# Fitting a minibinder to an archaeal TFIIB cyclin-like domain

A lone histidine sits one residue from the end of the target chain, just beyond an arginine-rich helix. Together they form much of the binding site on this TFIIB cyclin-like domain-containing protein from a Nitrososphaeraceae archaeon. Nothing here is measured: structures and outcomes alike come from computational prediction.

Target sequence: MPLIDPVKCVLKLANKTGVSEKIKRAGIAYMKQVMDSNASAGRDPMGLAATVLYIACQNYGDRSRSQKYFADAAGISDVTIRNRYQELRRKILVYQHK

Starting binder, 85 residues: SRFAIVDGLYDVLHKNIKKYTKKELIAMLDALDPYYNSPDAEKAAQKEIIKYLKKVADTPEVKAAVAKAEKDPEGGFKEIVKLLN

Backbone model:
Amino acid sequence: MPLIDPVKCVLKLANKTGVSEKIKRAGIAYMKQVMDSNASAGRDPMGLAATVLYIACQNYGDRSRSQKYFADAAGISDVTIRNRYQELRRKILVYQHK
Amino acid sequence: SRFAIVDGLYDVLHKNIKKYTKKELIAMLDALDPYYNSPDAEKAAQKEIIKYLKKVADTPEVKAAVAKAEKDPEGGFKEIVKLLN
């Protein structure tokens, strides 16, 4: 049975990739924001998890891991993570603005 | 590359998010998409991006980089990203 909880996918991928606890917590928060904005509908949870962890790394200044690194770890294509990044980066910024 | 510039501009927006109203943030974000994805809309997008970068151009170095971007958008944007990040 695949995991259907995108937040659990973030946890699994964060542990697999060895990102810091601060980045892991940020990725979880970002995934919750994505789910609240209905941006997760019809998307692969592991692809979303790879994308939010990549964004969390950027926001905390950890540029050691590429989009390709997270795509490979999540089992998705480079095109998929690039497309999810364009969609989600904007939404996360708008959501966080008061 | 242009992806790296756009990626850096998202970082600038994140670090300076409180300096923009929500309307301004959305306008800047709306320009970043065609700057990256639409050659036909690229010049209009460049002008919009420059407009909103002026709001965070507080030093002579960043102001000079903004002026450079008016004539050489990729060179100017690359320098702005470096200075503000």

The binder meets the site with its first two helices and the loop between them. Each variant makes one swap in the incumbent, the best design so far, and is compared with it.

## D11I

Binder D11, in helix 1, forms salt bridges with target R63 and R89. Swapping it for isoleucine is predicted to strengthen binding, and the variant becomes the incumbent. I11 rests against target Q58. Binder D7 now pairs with R89 and binder D33 with target R90, while binder Y10 leaves target Y85. Nonpolar contact may be worth more here than exposed ion pairs.

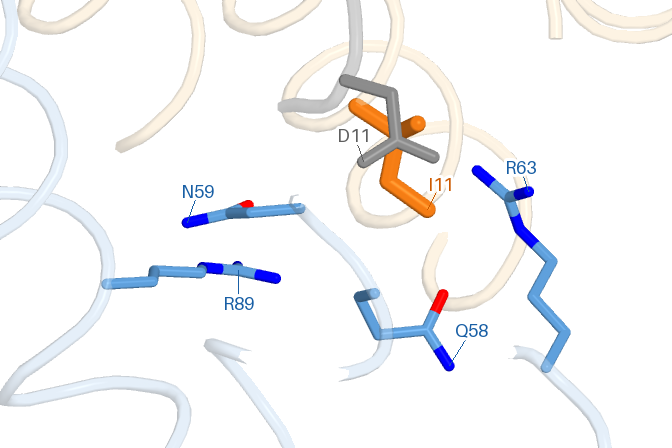
D11I beside target Q58, N59, R63 and R89, with the old side chain gray, the new one orange and target residues blue. Each close-up shows one of several predicted models, with close polar atoms joined by dashes; the text counts only contacts that most of the models share.

## H14F

Binder H14, one turn along, touches target N59 and L93 and hydrogen-bonds to Q96. Phenylalanine is predicted to weaken binding greatly, so H14 stays. The variant has no reliable placement on the target. Phenylalanine cannot make the Q96 hydrogen bond, which this incumbent may depend on.

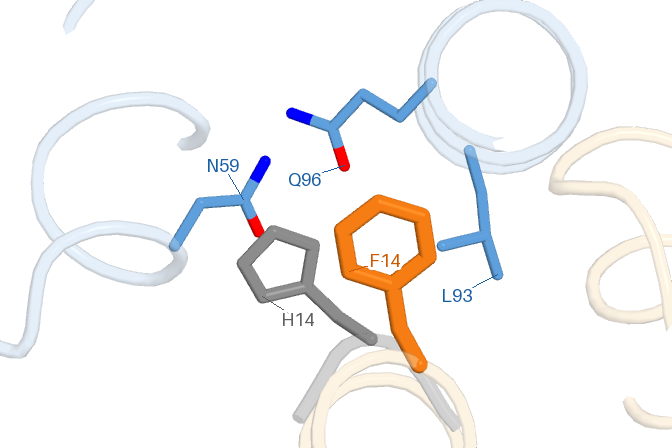
H14F laid onto the earlier pose, with target N59, L93 and Q96.

## L29Q

In helix 2, binder L29 lies against target R90. Glutamine comes out far behind in the prediction and is dropped. The binding geometry becomes uncertain. Arginine has a hydrocarbon stem beneath its charged tip, which leucine probably covers better than a polar amide can.

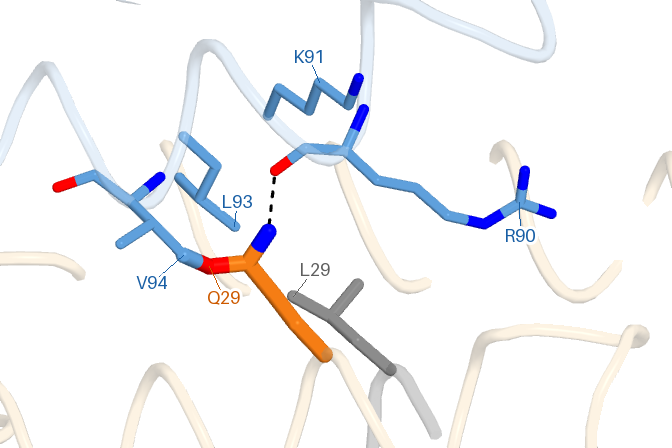
L29Q with target R90, K91, L93 and V94.

## Y20F

Binder Y20, in the loop, hydrogen-bonds through its backbone to target H97. Removing its hydroxyl is expected to enhance affinity greatly, and the incumbent becomes D11I+Y20F. F20 keeps the same backbone bond, so the contacts do not explain the gain.

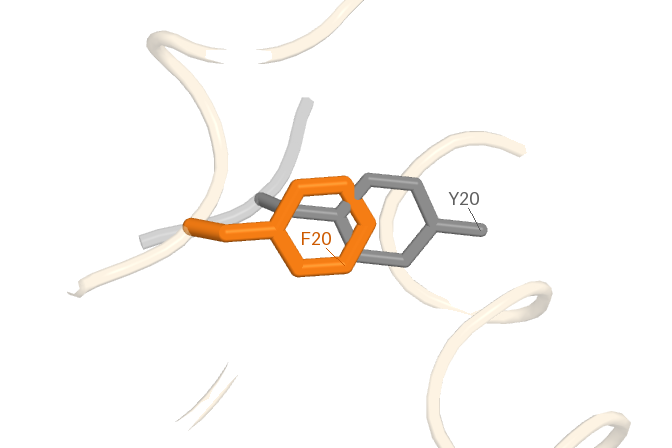
Y20F, with no target residue close enough to be drawn.

## K22T

Binder K22, early in helix 2, leans on target H97. Threonine is predicted to impair binding severely and is not kept. T22 does hydrogen-bond to H97, but this may be a poor trade for the contact offered by lysine's long chain.

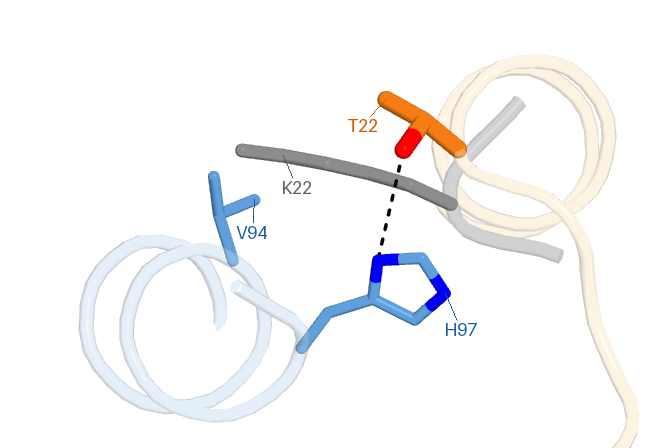
K22T with target V94 and H97.

## D30I

Binder D30, in helix 2, forms a salt bridge with target R90. Isoleucine is expected to reduce affinity sharply, and D30 remains. I30 finds no lasting partner on the target. Unlike the same swap at position 11, this one seems to give up a charge pair for nothing in return.

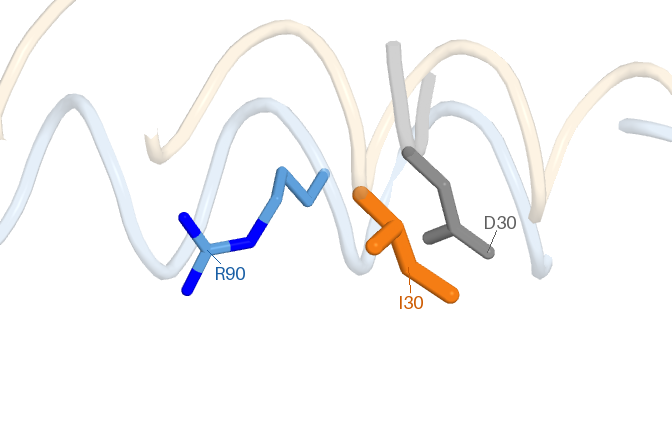
D30I with target R90.

## Y10V

Binder Y10 reaches from helix 1 across target R89, R90 and L93. Valine is predicted to be very harmful and is discarded. The model can no longer place the binder with confidence, probably because a short branched side chain cannot cover the surface that the ring spans.

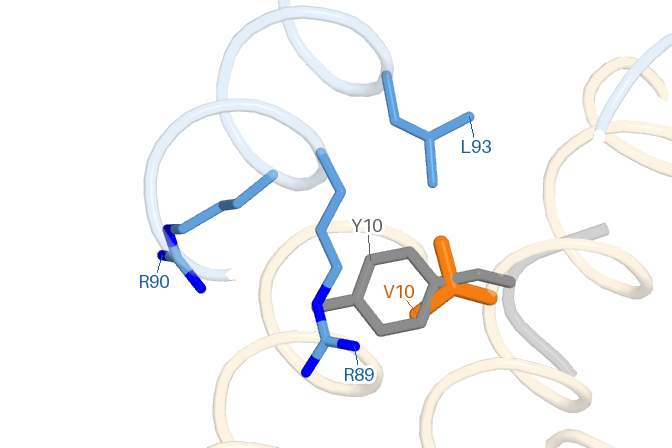
Y10V with target R89, R90 and L93.

## L25F

Binder L25, in helix 2, nestles against target L93 and H97. With phenylalanine, the design falls far behind in the prediction, so leucine stays. No dependable pose emerges. The position appears to need a good fit as well as nonpolar character, and a rigid ring may crowd it.

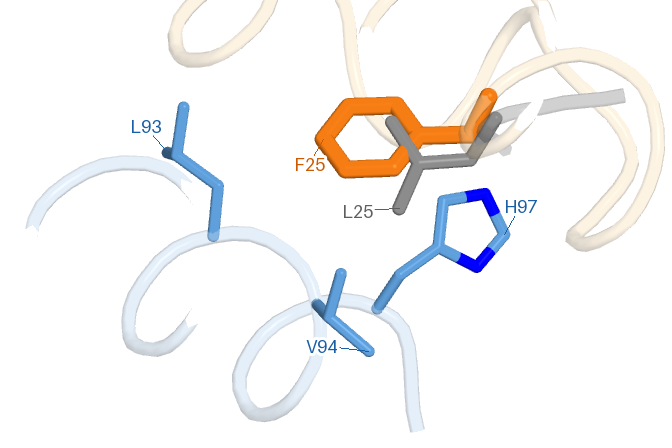
L25F with target L93, V94 and H97.

## H14K

In the present incumbent, binder H14 touches only target N59. Lysine is predicted to weaken binding substantially and is set aside. The binder's position is left unresolved. A flexible, positively charged chain may be a poor substitute for a ring on this arginine-rich surface.

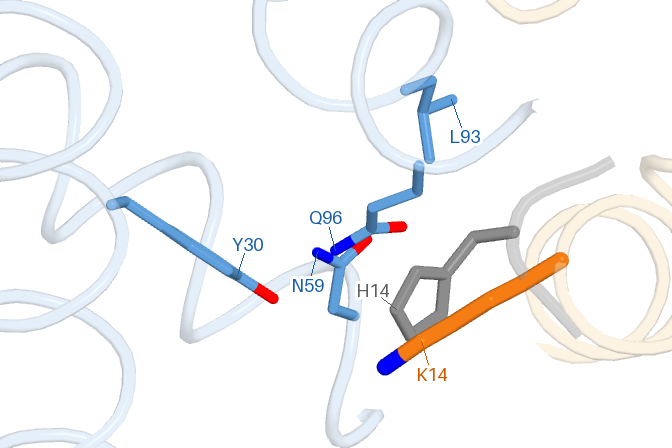
H14K with target Y30, N59, L93 and Q96.

## D7N

Binder D7, in helix 1, lies against target Y85, hydrogen-bonds to it and pairs with R89. Asparagine is predicted to be harmless but no improvement, so the incumbent stands. N7 keeps the hydrogen bond, and binder F3 and Y10 gain contact with Y85. The salt bridges from position 7 to R89 and from binder D33 to target R90 disappear, suggesting that they are dispensable or offset by the new contacts.

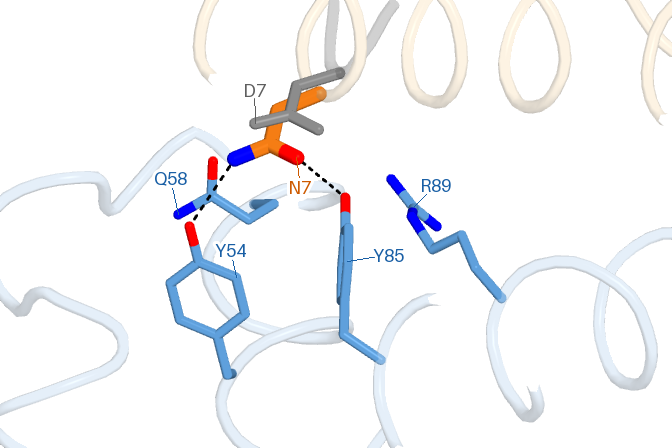
D7N with target Y54, Q58, Y85 and R89.

## L25W

This swap places tryptophan where binder L25 meets target L93 and H97. It is expected to reduce affinity greatly and is not carried forward. As with phenylalanine, the prediction settles on no convincing complex, supporting the inference that this space is too tight for an aromatic ring.

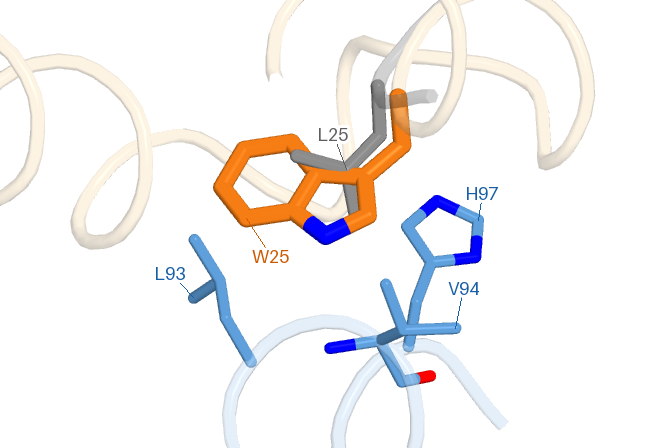
L25W laid onto the earlier pose, with target L93, V94 and H97.

## I17G

Binder I17, late in helix 1, contacts target L93, Q96 and H97. Glycine is predicted to impair binding badly, and I17 is retained. The variant cannot be positioned reliably. Glycine removes the side chain and also tends to destabilize helices, so both effects may contribute.

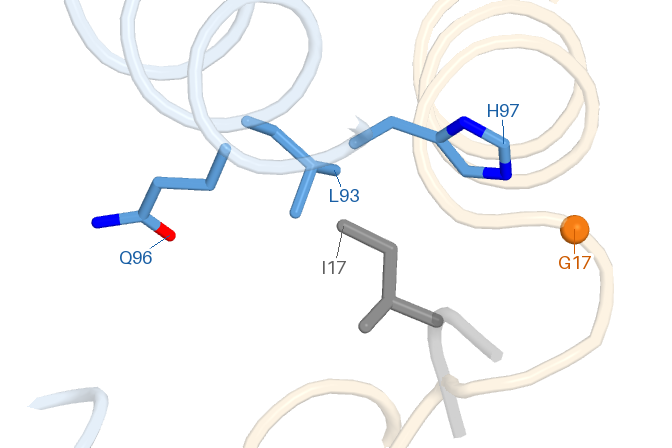
I17G laid onto the earlier pose, with target L93, Q96 and H97.

## V6E

Binder V6, in helix 1, only grazes target R89. Glutamate comes out behind in the prediction and is dropped. E6 makes no persistent target contact, although binder L25 gains one with target V94. A nearby opposite charge does not guarantee a salt bridge, and the contacts leave the loss unexplained.

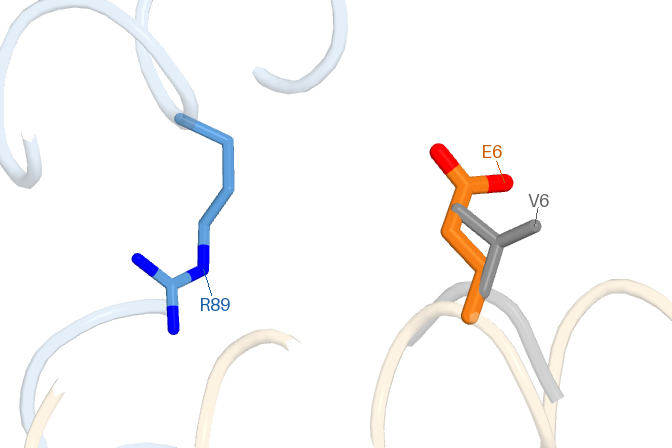
V6E with target R89.

## H14F

Phenylalanine again replaces binder H14, now in the D11I+Y20F background, where the histidine touches only target N59. The swap is predicted to be helpful and joins the incumbent. F14 lies against both N59 and target Y60, and binder N37 gains a hydrogen bond to target Q86.

Only Y20F separates this variant from the earlier H14F variant. With F20 present, H14 already lacks its bond to target Q96, so phenylalanine plausibly has less to lose while adding aromatic contact. A swap's effect can depend on its background.

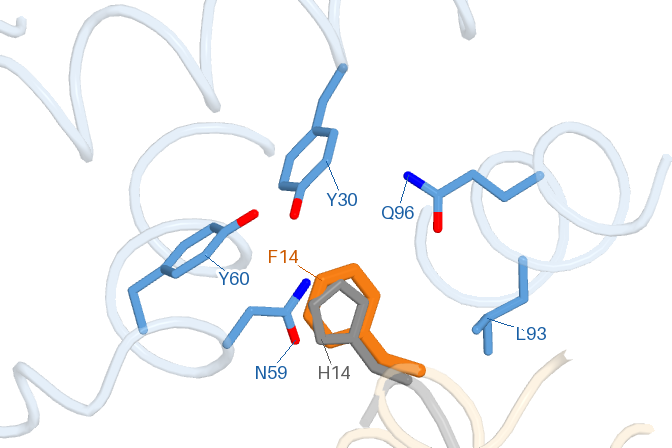
H14F with target Y30, N59, Y60, L93 and Q96.

## N37Q

Binder N37, in helix 2, hydrogen-bonds to target Q86. Lengthening it to glutamine is predicted to weaken binding, so N37 stays. Q37 holds no stable target contact. Binder D7 loses its hydrogen bond to target Y85 and binder Y36 leaves Q86, while binder Y10 and I26 pick up target R90 and V94, respectively. The extra methylene probably misplaces the amide and shifts the interface.

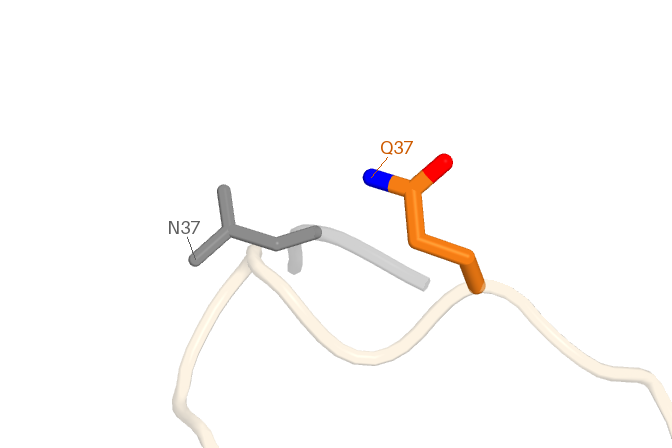
N37Q with the old binder laid onto the new pose and no target residue close enough to be drawn.

## I11D

Binder I11 rests against target Q58, and this swap restores the original aspartate. It is expected to reduce affinity markedly, so isoleucine remains. The salt bridges to target R63 and R89 return, but binder F14 loses target Y60 and binder N37 loses Q86. Isoleucine may therefore also support a pose in which other residues reach their partners.

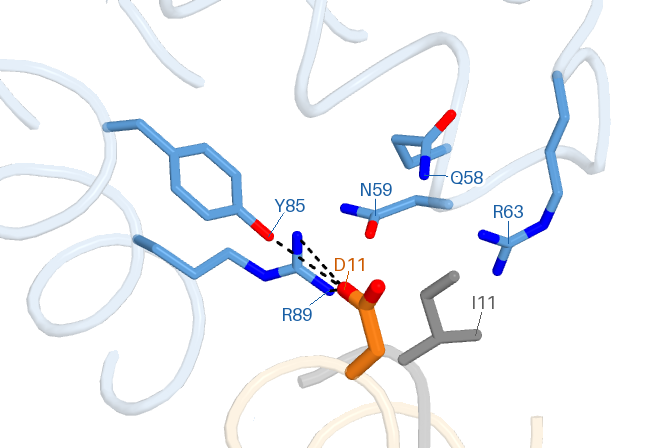
I11D with target Q58, N59, R63, Y85 and R89.

## Y10H

Binder Y10 now lies against target Y85 and R89. Histidine is predicted to impair binding and is not adopted. H10 touches and hydrogen-bonds to R89 but loses Y85. Also lost are the bond from binder D7 to Y85 and the contacts of binder L13 with target L93 and binder Y36 with target Q86. Together with Y10V, this suggests that the position needs a large ring.

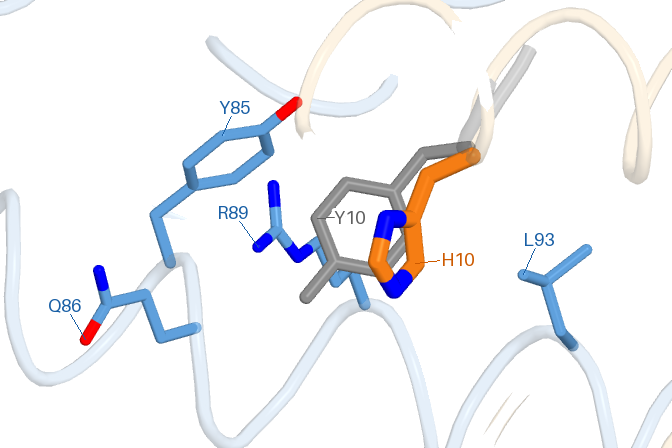
Y10H with target Y85, Q86, R89 and L93.

## The final design: D11I+H14F+Y20F

The best design overall comes out far ahead of the start in the prediction, and its interface is modelled with confidence.

Final sequence: SRFAIVDGLYIVLFKNIKKFTKKELIAMLDALDPYYNSPDAEKAAQKEIIKYLKKVADTPEVKAAVAKAEKDPEGGFKEIVKLLN

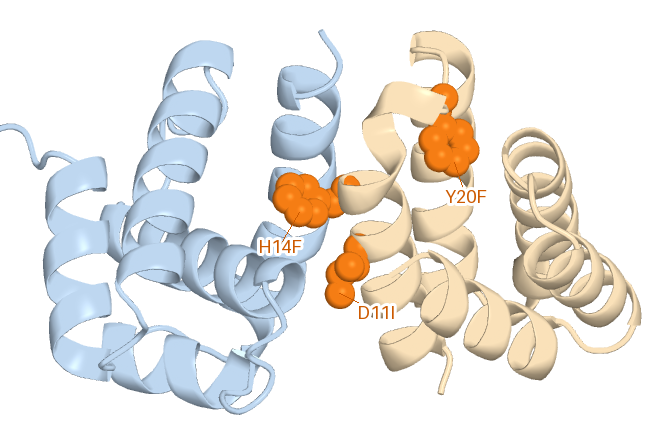
The final complex, with the target pale blue, the binder pale orange and the side chains that differ from the start as orange spheres.

## What this target wants from a binder

The predictions favor closely fitted nonpolar side chains around target L93, V94 and H97, supplied by binder L13, I17 and L25. Along helix 1, they favor tyrosine at 10 against target Y85 and R89, isoleucine at 11 against Q58, and phenylalanine at 14 against N59 and Y60. That phenylalanine is favored only in the background containing F20, whose backbone bonds to target H97.

Target R90 is best served by binder L29 for packing and D30 for charge. Target Q86 takes contact from binder Y36 and a hydrogen bond from N37. At binder position 7, either aspartate or asparagine can hydrogen-bond to target Y85.

The predictions disfavor aromatic bulk at binder position 25, smaller side chains at 10, 17 and 22, lysine at 14, glutamine at 29 or 37, and isoleucine at 30. They also argue against matching every arginine with an acid: the carboxylate at 30 is favored, whereas those at 6 and 11 are predicted to cost affinity.